Designing a minibinder against a RelE/ParE family toxin

A lysine projects from one helix of the site, its charged tip and long aliphatic stem both available to a binder. Around it lie a hydrophobic strip, an acidic patch and the edge of a short strand. The target is a type II toxin-antitoxin system RelE/ParE family toxin from Levilactobacillus, possibly one domain of it. All the structures and binding effects described here are computed predictions, not laboratory measurements.

Target sequence: MKYNLQISMDIVRDLENLNDYLTQYFSAEVAKKSLQVIVDAYQLLAEFPNQGLVIQELTSLMLIYYRLILPRNVIFYTVNSSERVVSLQRLFSHKQDMMKIFKEWLNVQDRLDGFQS

Starting minibinder, 92 residues: EEEELEELRSLISQLIDAARKRGENYRPEIERIMYRMYRVLEKLPDAGDVSSIKSDVSKAIKKSAESSDPDEIFLMVLFLRFAFRAFFYARR

Computed backbone of the complex, before any changes:
Amino acid sequence: MKYNLQISMDIVRDLENLNDYLTQYFSAEVAKKSLQVIVDAYQLLAEFPNQGLVIQELTSLMLIYYRLILPRNVIFYTVNSSERVVSLQRLFSHKQDMMKIFKEWLNVQDRLDGFQS
Amino acid sequence: EEEELEELRSLISQLIDAARKRGENYRPEIERIMYRMYRVLEKLPDAGDVSSIKSDVSKAIKKSAESSDPDEIFLMVLFLRFAFRAFFYARR
């Protein structure tokens, strides 16, 4: 059955930045078409959450880290099968050093949440 | 035409706010706003961009009725915001 989606504020910001970039350097039509592809992919992840490539070094028993490769972009997301949740984390272009940026972003999240340890 | 465009800018802002707040009656509120957006778009002269954005709104209405997931609905609303941004850029 269909999984629930969770959307981070960071992926919303990533989508806004992509829309601005594509509108400025290409066209509003290219931007809309590209964002439509990405949004359609997000909807399909609710139905087919395990279609991405597993990121073994980040994955645990409780949470599987995936990347989904699209023609121009890569979606980083997690799957919690017990809660039936697909959590959309970040969106990158193929020209970025995605794994480095994503790992650094995760470390910052952990430091912000880990002050009580 | 300017009046319709101004109303559409207001409606998309209201839609985002409703989808984010998720108040007690947010689903009927979201549906009402999208229906109004469609009716305002019907007042505009036929053009490719008008037909395209009307299709996007119509799909969002259908998917909103089929979904009970607030974040899935928010994603659809977010896409409509980007689609309307492109629509308004085309009319500058």

The lysine is Lys32, and the binder's third helix reaches it through Ser52 and Asp56. Most other contacts come from the fourth helix, which lays Leu75, Leu78, Phe79 and Phe82 along the hydrophobic strip and pairs Arg81 and Arg85 with the target's Glu16 and Asp20. Mutations are always in the binder. Each design is made from, and compared with, the template, meaning the best design so far.

Asp71Ser + Tyr89Glu is expected to be a stronger binder than the starting sequence. Asp71 rests against the target's Leu5, Gln6 and Ile7, whereas serine gives up Gln6 and hydrogen-bonds to the Leu5 backbone. A small hydroxyl may suit that stretch of main chain better than a carboxylate. Glu89 keeps the tyrosine's contact with target Ala28 but loses Thr23. The effects cannot be separated, and both mutations enter the template.

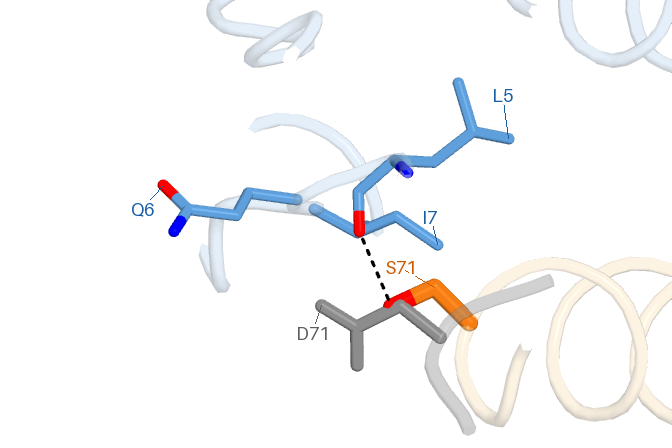
Asp71Ser beside target Leu5, Gln6 and Ile7, with the old side chain gray, the new one orange and target residues blue. The close-ups each come from a single predicted structure, whose polar contacts are dashed; a bond that most other predictions lack is treated as absent in the text.

With Ala83Met + Ala86Leu, we expect a much weaker binder. Both alanines sit against the target's Lys32, and Ala86 also meets Ala28. The mutant has no reliable docked position, perhaps because these longer side chains crowd a place where the helices approach closely.

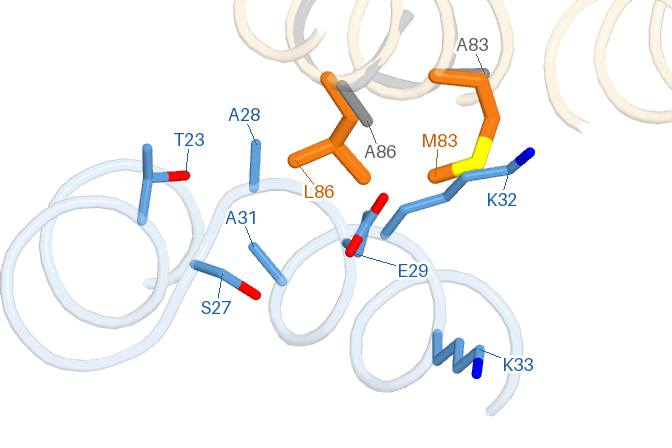
Ala83Met and Ala86Leu laid onto the template's pose near target Ala28, Glu29 and Lys32.

Arg81His + Glu89Asp is also predicted to bind far more weakly. Histidine is shorter than arginine and mostly neutral, so it is unlikely to keep the salt bridge to target Glu16, and aspartate has less reach toward Ala28. No convincing complex emerges to show which change matters.

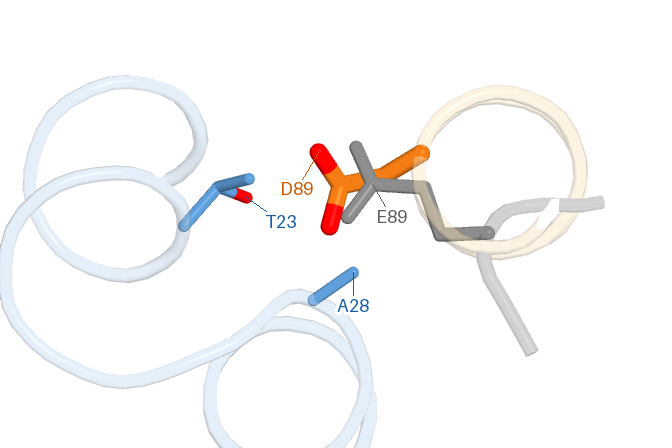
Glu89Asp with target Thr23 and Ala28.

Ser71Asn + Phe82His + Glu89Leu gives a much weaker predicted binder, with its placement unresolved. The mutations replace the hydroxyl bonded to the target's Leu5 backbone, put a polar ring where phenylalanine meets Leu15, Glu16, Asn19 and Leu35, and remove the charge near Ala28. Any of these could contribute.

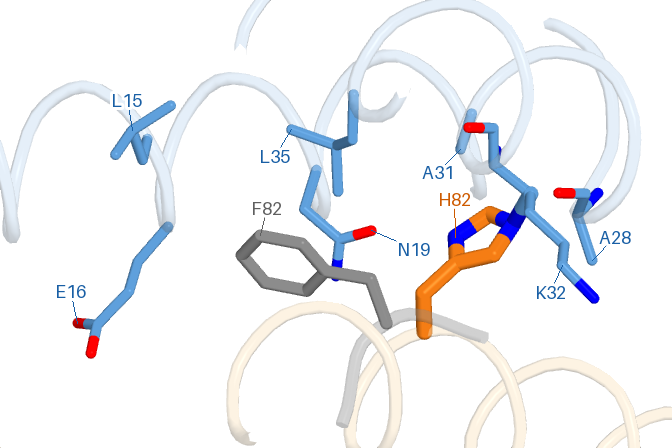
Phe82His among target Leu15, Glu16, Asn19 and Leu35.

For Glu72Ile + Arg85Leu, the expectation is a far weaker binder. Glu72 loses its salt bridge to target Lys2, and Arg85 its bridge to Asp20 and contact with Thr23. Ile72 only grazes Leu5 and Gln43, Leu85 hardly reaches Asn19, and the binder's Ala86 comes off Lys32. The hydrophobic replacements seem to find little to bury in return.

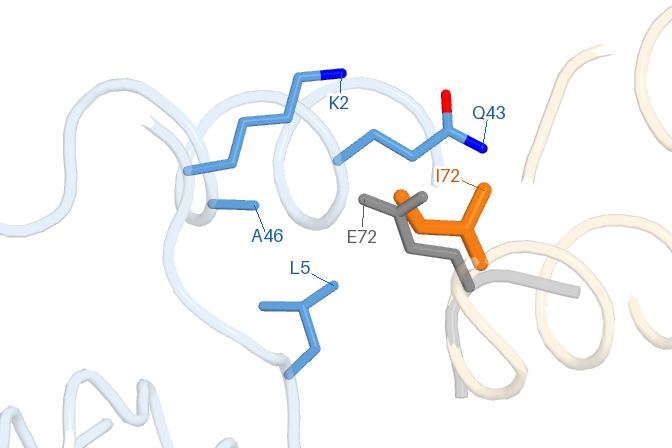
Glu72Ile near target Lys2, Leu5 and Gln43.

Arg81Leu + Ala86Ile is expected to be a much weaker binder too. Leucine cannot pair with target Glu16 as arginine does, and isoleucine adds bulk beside Ala28 and Lys32. Without a dependable model of the complex, neither can be singled out.

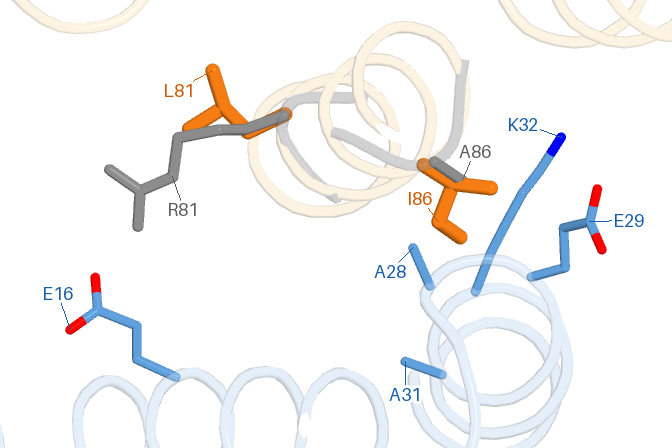
Arg81Leu and Ala86Ile placed on the template's pose, with target Glu16, Ala28 and Lys32.

Leu75Phe + Arg81Asp sharply weakens predicted binding. Leu75 nestles against the target's Ile7 and Tyr42, where a rigid ring may fit poorly, while Asp81 would face Glu16 with a like charge. Both explanations are inferences, since the mutant finds no settled pose.

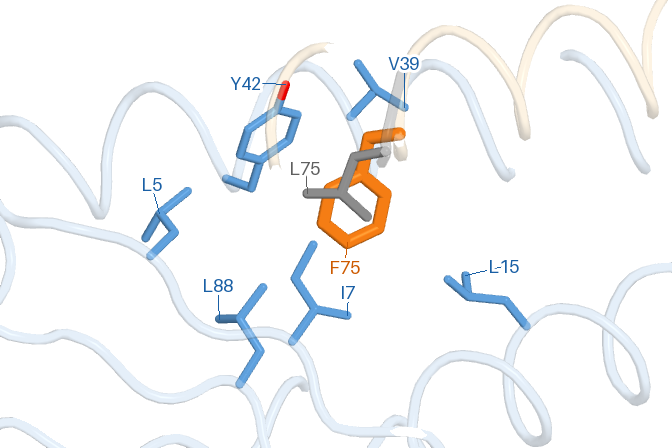
Leu75Phe near target Ile7, Val39 and Tyr42.

Phe82Asn + Ala86Leu should be a far weaker binder, according to the prediction, and its docking is uncertain. An amide replaces the ring lying on target Leu15 and Leu35, which may leave a polar group poorly satisfied. Leucine is again introduced at the close approach to Ala28 and Lys32.

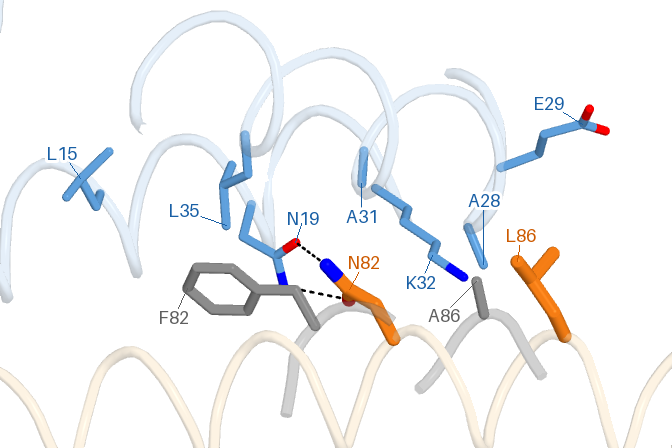
Phe82Asn and Ala86Leu with target Leu15, Ala28, Lys32 and Leu35.

From Leu75Gln + Arg85Asn we likewise expect a much weaker binder. Glutamine brings a polar group to the hydrophobic surface at target Ile7 and Tyr42, and asparagine cannot reproduce arginine's salt bridge to Asp20. The model offers no trustworthy arrangement of the two chains.

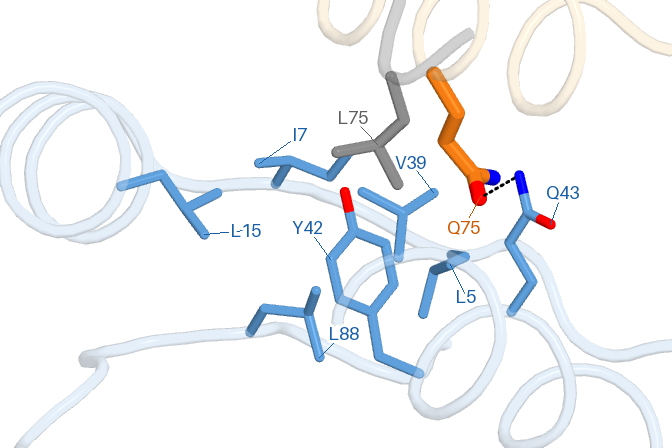
Leu75Gln near target Ile7, Val39 and Tyr42.

Asp69Ser + Phe82Ala + Asn at position 83, the last being Ala83Asn, is expected to be a stronger binder. Ser69 drops the hydrogen bond to the target's Leu5 backbone. Ala82 only brushes Asn19, Lys32 and Leu35, and Asn83 touches Lys32 lightly. These losses do not explain the gain, but the whole binder shifts. Its Ser71 moves from Leu5 to the backbone of Ile7 and Met9, and its Arg20, on the first helix, pairs with target Glu16, although Asp56 lets go of Lys32. Removing the ring may permit this new seating, but no mutation is tested alone. All three join the template.

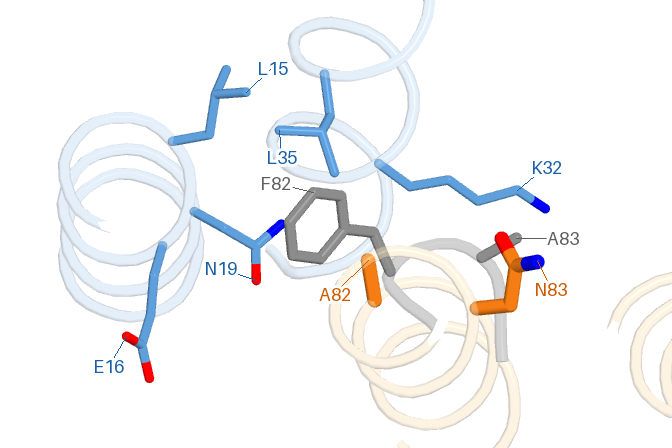
Phe82Ala and Ala83Asn with target Leu15, Asn19, Lys32 and Leu35.

Ser52Lys + Ala86Ile is expected to bind about as well as the template. Position 52 has no lasting target contact with either side chain. Ile86 adds target Glu29 to the alanine's contacts with Ala28 and Lys32, so this pose has room for it. Elsewhere the changes are mixed: the binder's Arg22 gains Met9, while its Glu89 loses a hydrogen bond to the Glu29 backbone. Neither mutation is kept.

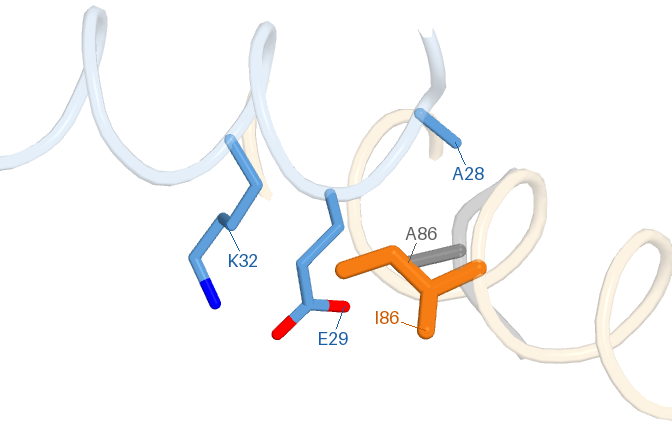
Ala86Ile against target Ala28, Glu29 and Lys32.

Asn83Asp + Arg85Gln yields a much weaker predicted binder. Asp83 does form a salt bridge with target Lys32, but Gln85 only skims the surface where arginine bonded to Asn19 and Asp20. The binder's Leu75 and Leu78 also leave Val12, and Ala86 leaves Ala28. The new charge pair may come at the expense of how the whole helix sits.

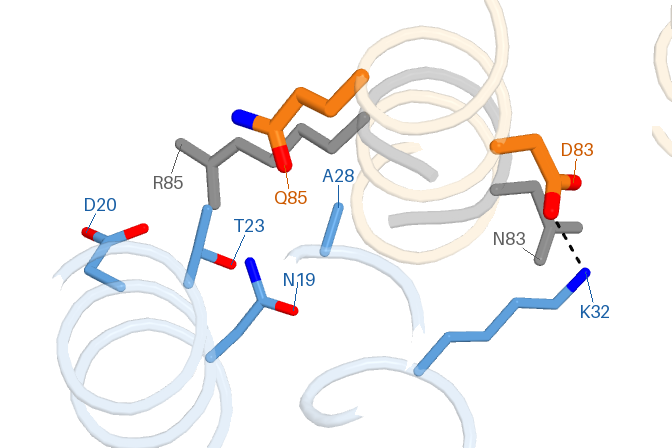
Asn83Asp and Arg85Gln with target Asn19, Asp20 and Lys32.

With Phe74Tyr + Ala86Ile, a stronger binder is expected. Tyrosine keeps the phenylalanine's contacts with target Met9 and Val12, extends to Arg13 and hydrogen-bonds to Glu16, suiting a spot where hydrophobic surface meets charge. Ile86 again reaches Glu29, and the binder's Ile16, Arg20 and Arg22 gain contacts with Glu16, Arg13 and Met9, respectively. The previous design's use of other positions and the earlier neutral result with Ile86 leave tyrosine's share unproven. Both mutations are carried forward.

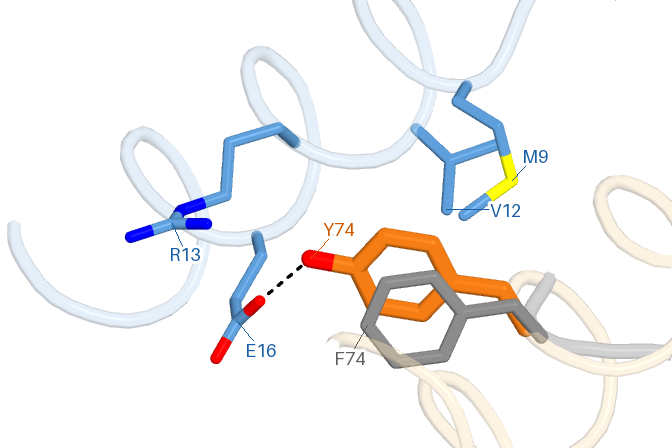
Phe74Tyr with target Met9, Val12, Arg13 and Glu16.

Arg22Gly + Leu78Phe is expected to be a far weaker binder, and it cannot be placed with confidence. Glycine removes the loop side chain resting on target Met9 and may loosen the loop itself. Phenylalanine may be too large for the space leucine fills against Leu15, Glu16 and Leu35.

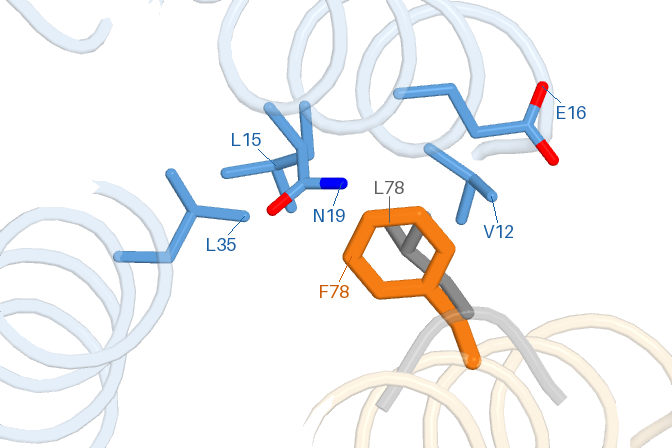
Leu78Phe among target Val12, Leu15, Glu16 and Leu35.

Predicted binding falls steeply with Ser71Tyr + Glu72Gln. Tyr71 still touches target Ile7 but loses serine's hydrogen bonds to the Ile7 and Met9 backbone. Gln72 gives up a marginal contact with Ile7, and the binder's Leu75 loses that residue too. A large ring probably keeps this end of the helix from approaching the strand.

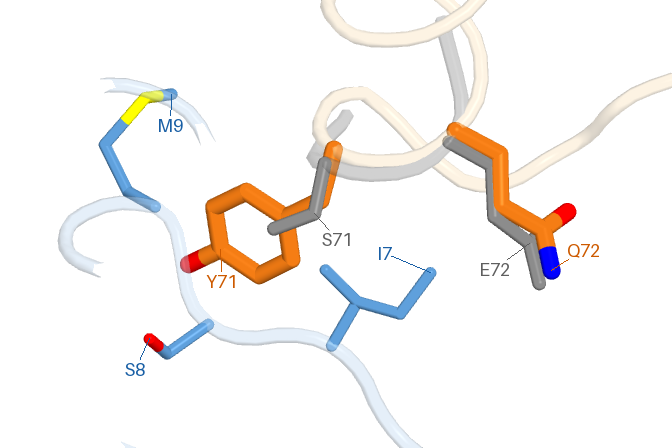
Ser71Tyr and Glu72Gln beside target Ile7, Ser8 and Met9.

Arg20Gln + Ile86Leu makes for a much weaker expected binder, with no clear pose. Glutamine relieves the like-charge approach to target Arg13 but forfeits the salt bridge to Glu16. Leucine branches farther from the backbone than isoleucine and may fit less well against Ala28, Glu29 and Lys32.

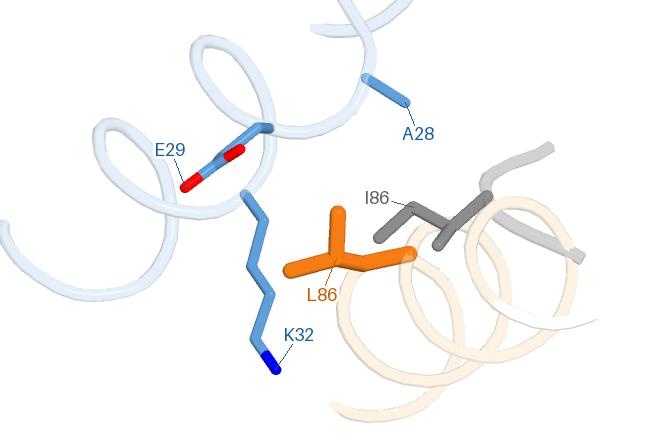
Ile86Leu with target Ala28, Glu29 and Lys32.

For Ala65Asp + Arg81Thr + Arg85Gln, expected binding is essentially unchanged. Position 65 stays clear of the target, and Thr81 abandons the salt bridges to Glu16 and Asp20. Gln85 also loses Asp20 but hydrogen-bonds to Asn19 and Thr23, while the binder's Leu78 gains Asn19. These contacts may compensate, so the arginines appear replaceable here, and their loss need not explain the earlier declines. The template stays as it is.

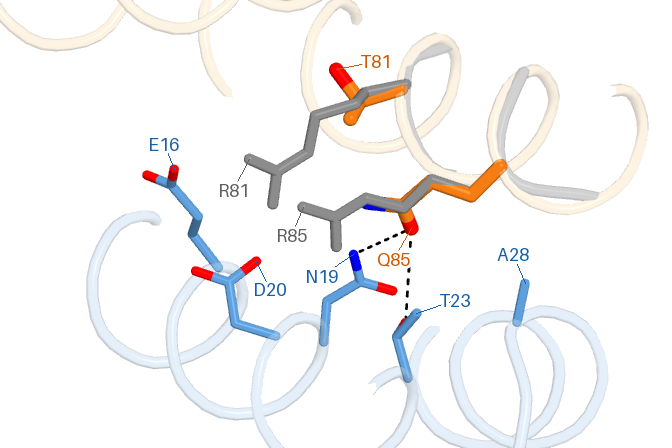
Arg81Thr and Arg85Gln with target Glu16, Asn19, Asp20 and Thr23.

Tyr74Arg + Phe79Asn is expected to be a weaker binder. Arg74 keeps target Met9 and Val12 and forms a salt bridge with Glu16, but brings its charge close to Arg13. Asn79 makes only glancing contact with Lys32 and Leu35, where phenylalanine covered Leu35, Gln36 and Val39. The binder's Ile16 also leaves Glu16. Lost packing and repulsion may together outweigh the new bridge.

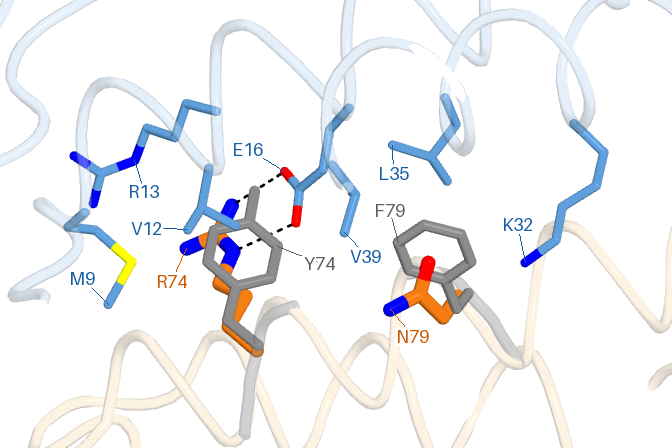
Tyr74Arg and Phe79Asn with target Arg13, Glu16, Leu35 and Val39.

Leu75Gln + Glu89His is expected to be a much weaker binder, and no credible complex is found. Glutamine makes the contact with target Ile7 and Val12 polar, and histidine replaces the glutamate that hydrogen-bonds to the Ala28 backbone. Either change could unseat its end of the helix.

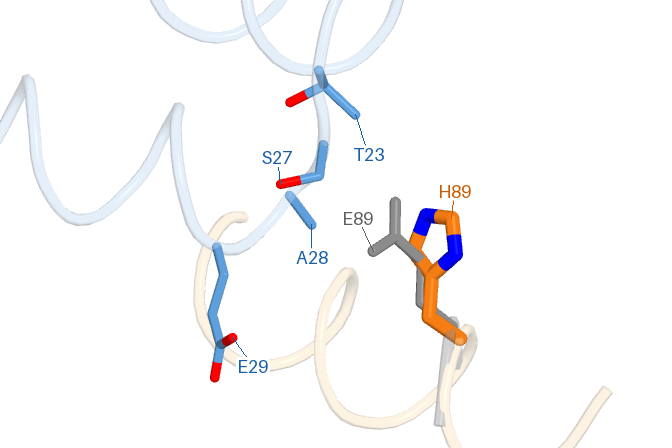
Glu89His laid onto the template's pose near target Ser27, Ala28 and Glu29.

The best design overall is therefore the template carrying Asp69Ser + Asp71Ser + Phe74Tyr + Phe82Ala + Ala83Asn + Ala86Ile + Tyr89Glu. It is expected to be a far stronger binder than the start, and its interface is modelled with confidence.

Final sequence: EEEELEELRSLISQLIDAARKRGENYRPEIERIMYRMYRVLEKLPDAGDVSSIKSDVSKAIKKSAESSSPSEIYLMVLFLRANFRIFFEARR

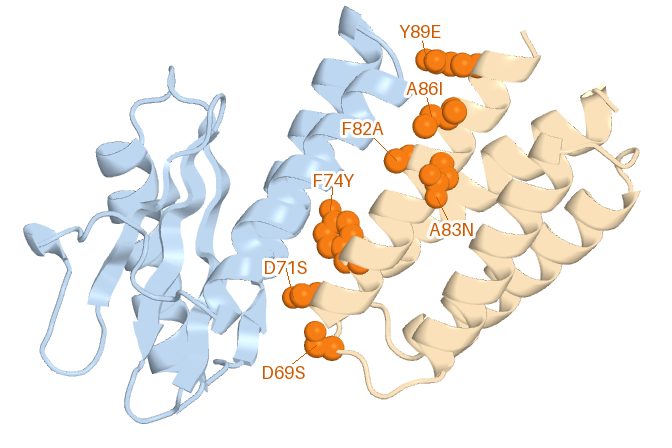
The final complex, with the target pale blue, the binder pale orange and side chains that differ from the start as orange spheres.

For this target, the predictions favor a helix with a hydrophobic middle and polar anchors at its ends. In the binder, that means a small hydroxyl at 71 for the target's Ile7 and Met9 backbone, and tyrosine at 74 to span Val12 and Glu16. Leucines at 75 and 78 and phenylalanine at 79 cover the strip from Ile7 to Val39. Around target Lys32, the favored set is alanine at 82, asparagine at 83 and isoleucine or alanine at 86, followed by glutamate at 89 for the Ala28 backbone. The binder's Arg20, Arg81 and Arg85 complement the target's Glu16 and Asp20, though the latter two can give way to neutral polar residues in the final setting.

The predictions argue against bulk at 71, larger rings at 75 or 78, polar residues at 75 or 79, and leucine at 86. Because mutations were always combined, these are tendencies rather than isolated effects. They also discourage gaining a salt bridge while giving up the packing that seats the helix.